How does a protein get hold of a surface built largely from alanine, valine and serine? Such short side chains offer little to wrap around, and at this site they lie among a scattering of aromatic rings and acidic groups, spread over helices and loops. The target is the toxin component of a Fic family toxin-antitoxin system from Streptomycetaceae, and the binder is a nanobody.

Target sequence: MILRVDRAWLLDIAHQFLPRDPDITDFGSLAAAVARHVDEVMDVPVYGGVNQRAAALMHQLVRVPALEFGNEHFAAVVAASYLSASGVIVTAEPKQAVELAGRIRNGQADVRDVAEAIRSWYR

Starting nanobody: QLQLVESGGGLVQAGGSMRLSCAASGSIIGAVMGWHRQAPGKQRELVAAIIGHLTNYDDSVKGRFTISRDNTKNTVYLQMNSLKVEDTAVYYCARLLIGSRSFRDYWGQGTQVTVSS

Backbone model:
Amino acid sequence: MILRVDRAWLLDIAHQFLPRDPDITDFGSLAAAVARHVDEVMDVPVYGGVNQRAAALMHQLVRVPALEFGNEHFAAVVAASYLSASGVIVTAEPKQAVELAGRIRNGQADVRDVAEAIRSWYR
Amino acid sequence: QLQLVESGGGLVQAGGSMRLSCAASGSIIGAVMGWHRQAPGKQRELVAAIIGHLTNYDDSVKGRFTISRDNTKNTVYLQMNSLKVEDTAVYYCARLLIGSRSFRDYWGQGTQVTVSS
Repeated sequence: MILRVDRAWLLDIAHQFLPRDPDITDFGSLAAAVARHVDEVMDVPVYGGVNQRAAALMHQLVRVPALEFGNEHFAAVVAASYLSASGVIVTAEPKQAVELAGRIRNGQADVRDVAEAIRSWYR
Repeated sequence: QLQLVESGGGLVQAGGSMRLSCAASGSIIGAVMGWHRQAPGKQRELVAAIIGHLTNYDDSVKGRFTISRDNTKNTVYLQMNSLKVEDTAVYYCARLLIGSRSFRDYWGQGTQVTVSS
């Protein structure tokens, strides 16, 4: 079964794992991340695999910041948490997340590129 | 230092029930927690995960197993009903550790569940 997360879960992650509990400045970006994540065309998922689904969340949250601060850390935590809850054994080093978030921020990685890069976050 | 201690495993007849517990040494509020299992000669596989208010189950156990947690006791449970011989495995509790820009699963030592026919 493929795990689907929701906006309430994204809010929980922001409150639980980010220091100083940043305010939400764009709830629409949270909604958009969920919409990408669960999207289907003719009952076929647009993002069919665990990597692609995690990547869809991370890419959105980096490109369109939803929080007052900490958006890149937030996006990485969301992706790693999704992978872990989907049964993937996660081992991401600090450089991997920072480098990937930077590529997304600079427009150098689309969702497919993010999904490929995330393969280095697990065994 | 973090500890995850599984308990509750043992021998049970097919059709029976068993509850596993995973006691954590610290708060599990907001944590990504899960149960995985590894049968002899097989890869470790997810059984169930709990992530905030959401749960995720492997299709082979859905409807028979229930993951839950008690935040006041820092404990995650796996209630296993209608057990089958193919449920025989070592069951591991796992927690995703979220550091400053690093992510790593941490595992308990496991508890054996044996389902006899």

Residues are numbered sequentially along each chain, with no antibody numbering scheme. Each step makes changes to the parent, the best design so far. All structures and outcomes here are computed predictions, untested by experiment.

Do I51A and F103W weaken or strengthen the binder's grip? They strengthen it, in the prediction, and this version becomes the parent. In CDR3, W103 keeps the old ring's contacts with the target's A76, V77 and A80 and extends to V90, E93, P94 and A97, though a backbone hydrogen bond with A92 goes. In CDR2, A51 gives up most of isoleucine's contact with the target's W9, S81 and A85. Neither change can be credited alone.

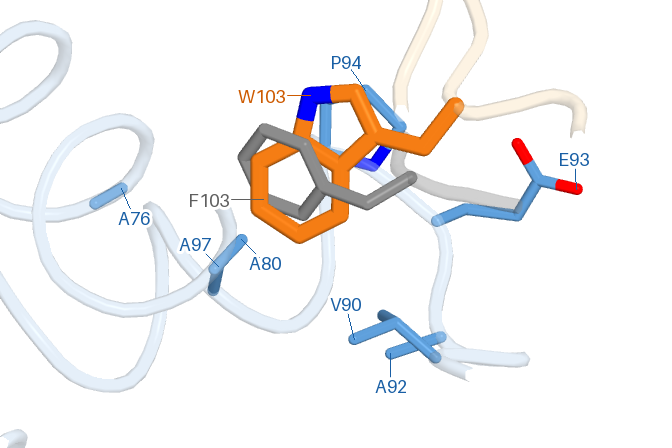
F103W, with the old side chain gray, the new one orange, and target residues including A76, A80, P94 and A97 blue. Here and below, any dashes link polar atoms that lie close in one sampled model; the text goes by what most predictions agree on, which may be fewer bonds.

Compared with the parent, does the version with S100A and S102R have improved binding? No, predicted binding is on a par, and the parent stays. Before and after, both CDR3 positions only graze the target near its P94, which may be why the swaps matter so little.

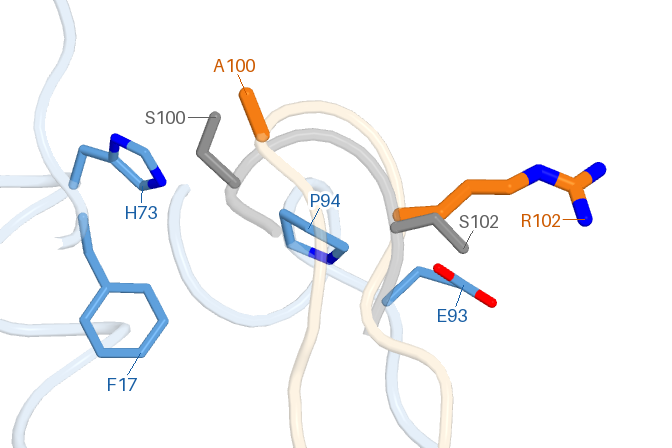
S100A and S102R beside the target's F17, H73, E93 and P94.

After H53D and G99S, does the binder attach better than before? No, it is predicted to attach less well. H53 hydrogen-bonds to the target's D6 and rests against A8 and W9, while aspartate finds no lasting contact. Placing one negative charge near another is a plausible cause. Binder position 99 only brushes the target's F17 either way.

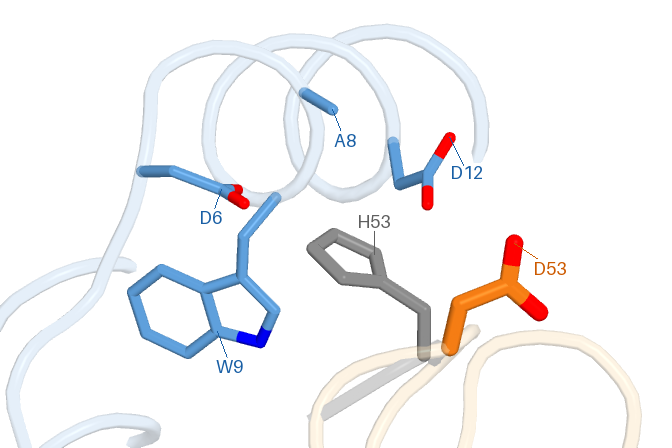
H53D with the target's D6, A8, W9 and D12.

Do V32A and L54R loosen or tighten the grip? They loosen the modelled grip. R54 forms a salt bridge with the target's D6 but loses leucine's contact with W9, and the binder's H53 lets go of its own hydrogen bond to D6. The smaller A32 also loses the target's S84. A new salt bridge may not repay the interactions it displaces.

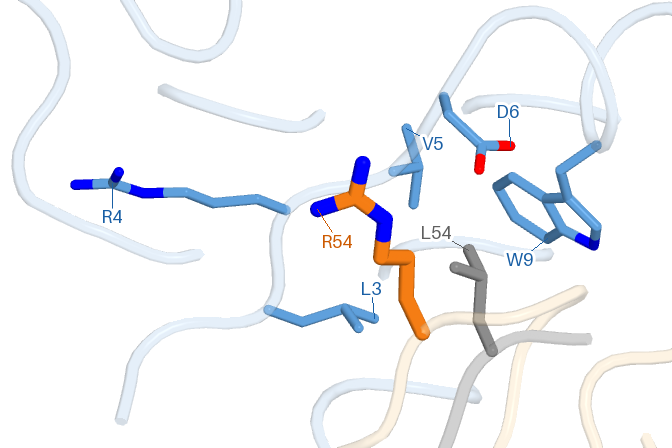
L54R among the target's R4, V5, D6 and W9.

Against the parent, do A51V and N56T improve binding? No, computed binding declines sharply. T56 keeps asparagine's contact with the target's L3 and its hydrogen bond to the A85 backbone, and V51 meets the target's W9. Farther away, the binder's L97 leaves the target's A80 and S81 while other contacts form. These shifts do not explain so large a drop.

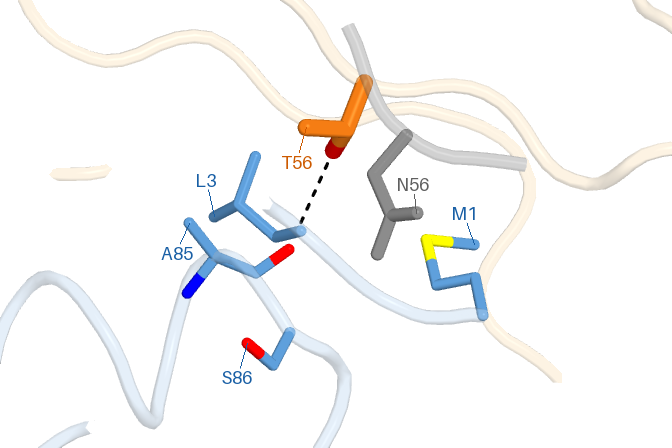
N56T near the target's M1, L3, A85 and S86.

With R101W and D105L, does the binder attach better? Yes, it is expected to, and both changes carry forward. D105 only skims the target's I89 and V90 in the parent, whereas leucine settles against I89, a natural partner for a hydrocarbon side chain. W101, like the arginine before it, hardly meets the target here. The contacts point toward the leucine, but it is not tested alone.

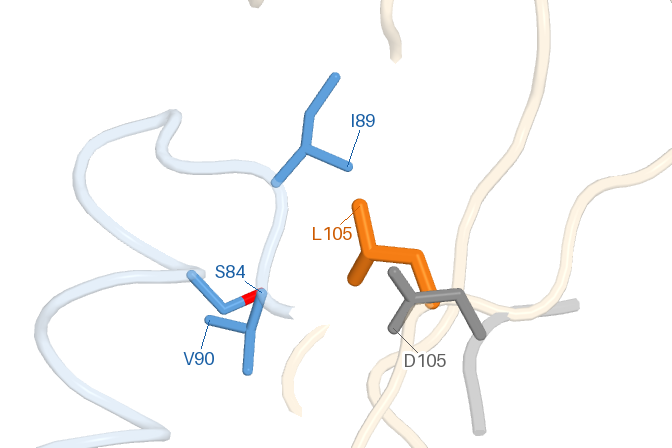
D105L beside the target's S84, I89 and V90.

Do Y57I and W103F weaken or strengthen the hold? They strengthen the predicted hold, giving a new parent. The restored F103 lies against the target's A76, V77, A80 and W121 and keeps the backbone hydrogen bond with A92, which the parent has regained. It vacates the target's P94 and A97, and the binder's W101 now covers these along with E72, H73 and A76. Perhaps the smaller ring makes room for its neighbor. Binder position 57 stays marginal, near the target's M1.

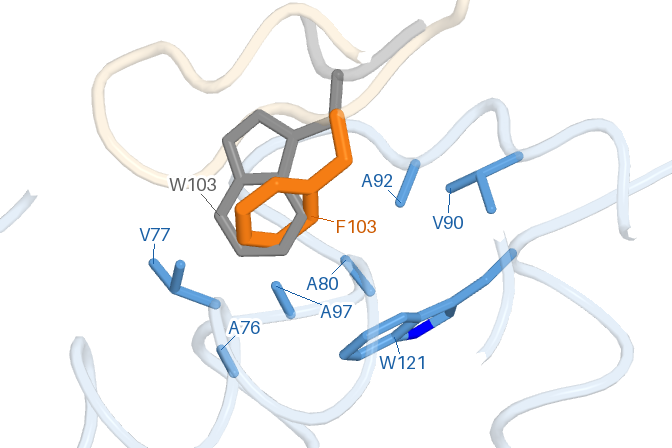
W103F among the target's A76, V77, A80, A92 and W121.

Does the version with I57Y and W101S bind better than this parent? No, predicted binding declines. W101 spans the target's E72, H73 and A76 on one helix and P94, A97, V98 and A101 on another, and serine retains only P94. Since binder position 57 has little contact to lose, the missing ring is the likelier cause.

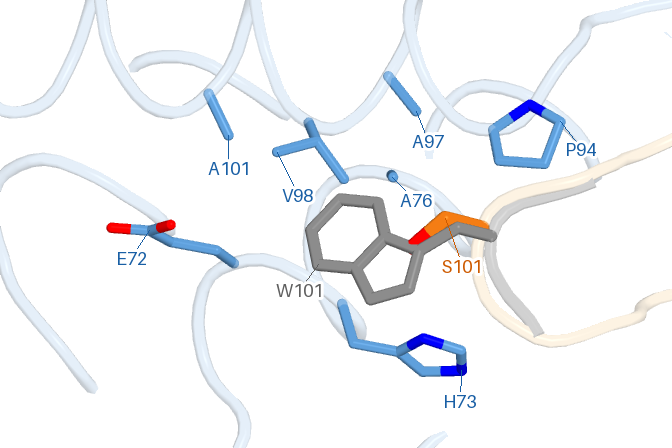
W101S with the target's E72, H73, A76, P94, A97, V98 and A101.

After H53D and W101S, is attachment any better? No, it is computed to be far worse. The variant cannot be placed reliably on the target, so its contacts are unknown. It lacks both the histidine that meets the target's D6 and the tryptophan that bridges the helices, and losing separate footholds together may be too much.

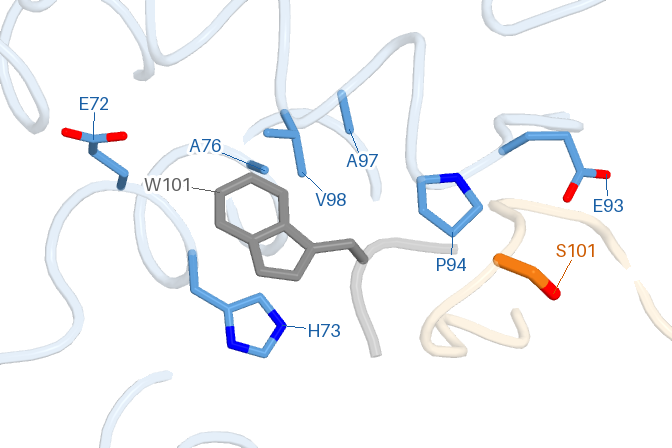
W101S, with the variant laid onto the earlier design's pose, near the target's H73, A76, P94 and A97.

Do V32I and R104I weaken or strengthen the grip? They weaken it greatly in the model. V32 sits against the target's S81, S84 and A85, and isoleucine loses S84 despite being larger. I104 loses arginine's faint touch on the target's V90 and T91. The binder's L96 and W101 also shed contacts, suggesting that extra bulk at 32 may disturb the seating.

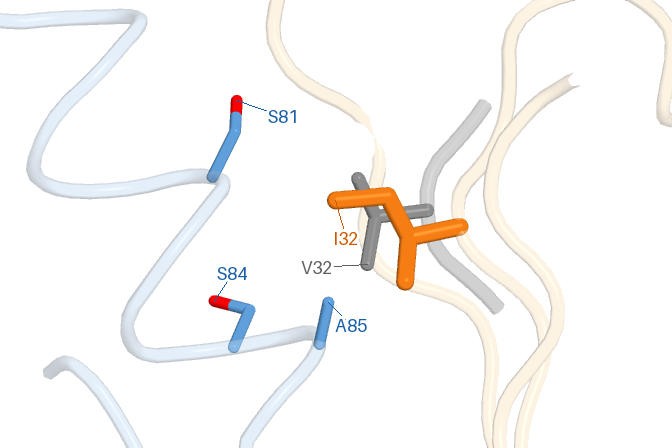
V32I against the target's S81, S84 and A85.

Relative to the parent, do A31D and L96I improve binding? No, predicted binding falls steeply. L96 touches the target's S81 and S84, while isoleucine, which branches nearer the backbone, keeps only S84. Binder position 31 remains at the fringe of the target's F17, now carrying a charge. The binder's H53, W101 and S102 lose contacts too, and either shape or charge could be responsible.

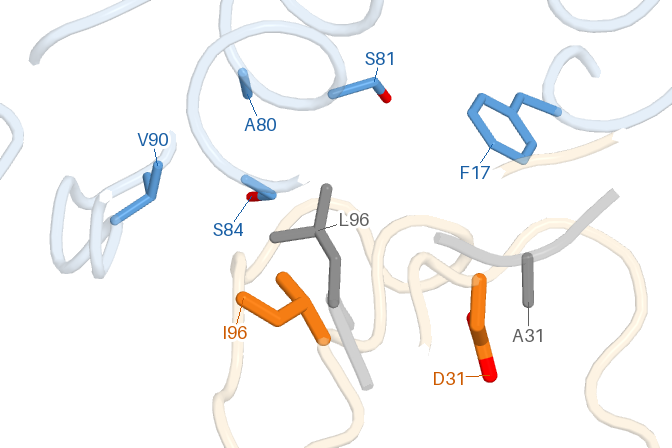
L96I and A31D with the target's F17, A80, S81, S84 and V90.

Following W101S and R104Y, does the binder attach better? No, it is expected to attach less well. Serine again gives up the tryptophan's broad contact, and the binder's F103 parts from the target's W121. Y104 passes as lightly over the target's V90 and T91 as arginine does, so a ring there appears to offer no replacement.

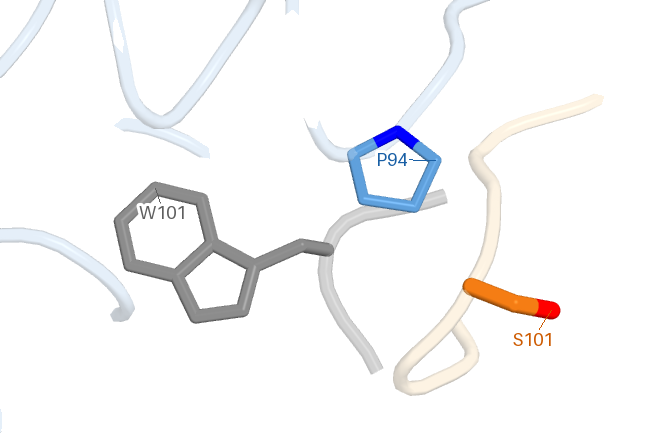
W101S beside the target's P94, with the old binder laid onto the new pose.

Do W101L and S102F loosen or tighten the hold? They loosen it, by prediction. L101 keeps the target's H73, P94 and A97 but misses E72, A76, V98 and A101, and F102 sits less closely on the target's P94 than serine does. Hydrophobicity alone may not replace tryptophan's wide, flat surface, though F102 could share the blame.

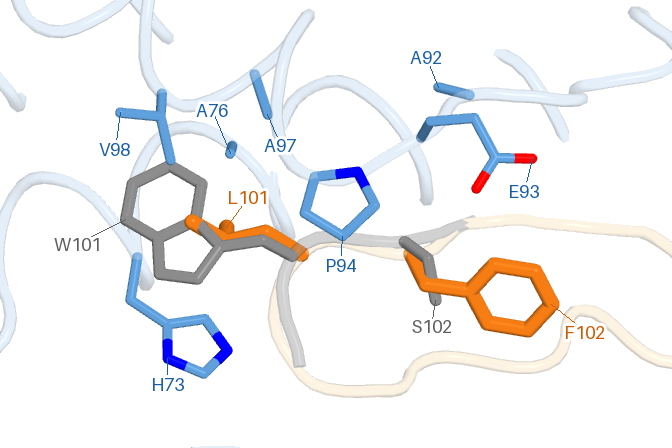
W101L and S102F near the target's H73, E93, P94 and A97.

Does the version with A51Y and L54V improve on the parent's binding? No, computed binding is far poorer, and no trustworthy arrangement of the complex emerges. In the parent, A51 and L54 both lean on the target's W9, with the leucine also reaching V5. Tyrosine may crowd this spot and valine may fall short, but there are no contacts to confirm either idea.

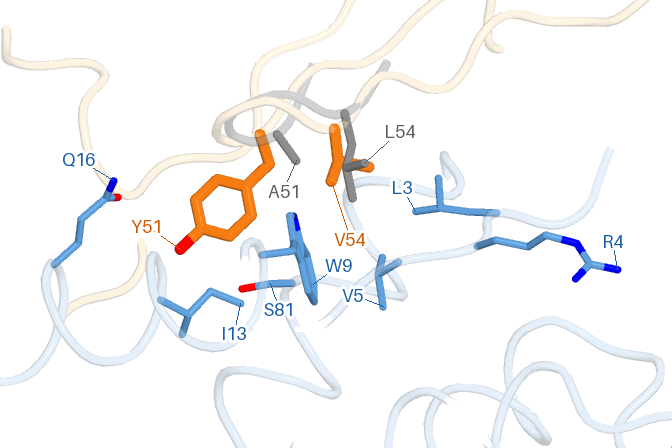
L54V and A51Y with target residues including V5, W9, I13 and S81.

After V32W and H53K, does the binder attach better than before? No, modelled attachment is much worse. W32 reaches the target's W9 and hydrogen-bonds to S81, but loses S84, and the binder's A49 comes off the target's A85. K53 makes no stable contact, although its charge complements the target's D6. With aspartate also faring poorly, histidine's shape and hydrogen bonding may matter more than charge.

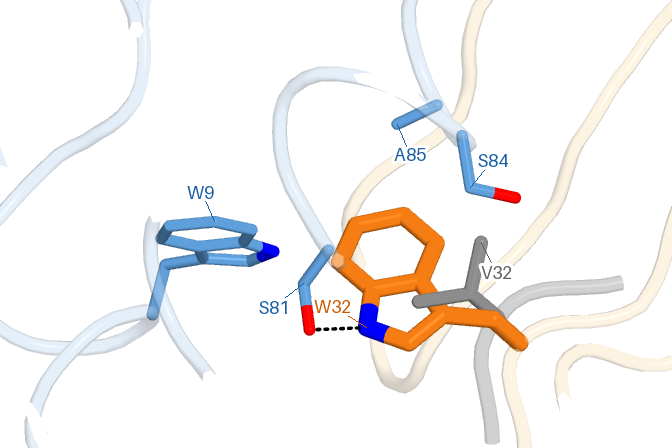
V32W beside the target's W9, S81, S84 and A85.

Do A49Q and S102F weaken or strengthen the grip? They weaken the predicted grip severely. Q49 exchanges alanine's packing on the target's A85 for a hydrogen bond to its backbone and a contact with L3. Meanwhile F102 leaves the target's P94, and the binder's H53 and W101 each lose some contact. The added hydrogen bond seems not to offset these losses.

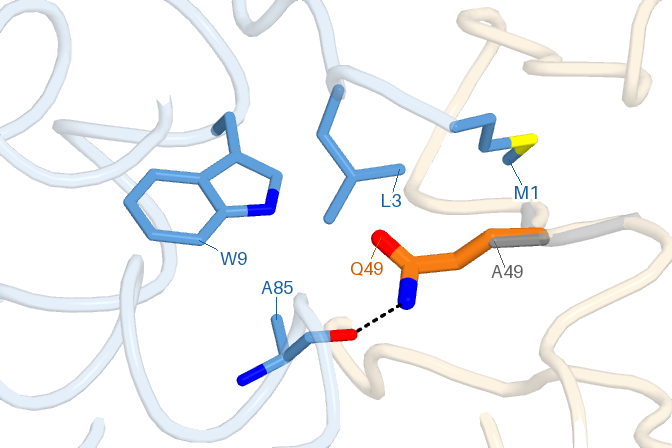
A49Q near the target's M1, L3, W9 and A85, with the old binder laid onto the new pose.

The best design in this ranked series comes from the seventh step. It carries I51A, Y57I, R101W and D105L, with the original phenylalanine at 103. It ranks far above the start, and its interface is predicted with confidence.

Final nanobody: QLQLVESGGGLVQAGGSMRLSCAASGSIIGAVMGWHRQAPGKQRELVAAIAGHLTNIDDSVKGRFTISRDNTKNTVYLQMNSLKVEDTAVYYCARLLIGSWSFRLYWGQGTQVTVSS

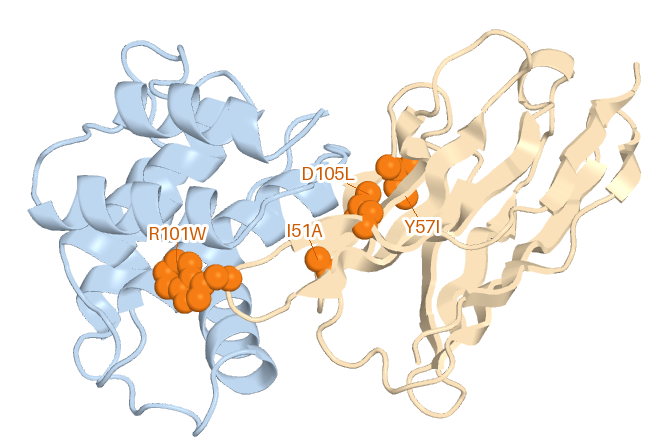
The final complex, with the target pale blue, the binder pale orange, and side chains that differ from the start as orange spheres.

So what does this target want? In CDR3, the predictions favor broad nonpolar surfaces: tryptophan at 101 bridging the target helices that carry H73 and A97, phenylalanine at 103 over the target's A76, V77 and A80, and leucine at 105 against its I89. In CDR2, they favor H53 hydrogen-bonded to the target's D6, L54 on its V5 and W9, and N56 bonded to its A85 backbone. Between these patches they prefer modest nonpolar side chains, namely the binder's V32, A49, A51 and L96.

The predictions argue against shrinking the binder's W101, putting a charged residue at 53 or 54, or adding bulk at 32, 49 or 51, where every enlargement belongs to a variant that ranks far worse. Because the changes come in pairs, these preferences remain inferences. Together they suggest that a close fit across the whole site is worth more than an extra salt bridge or hydrogen bond.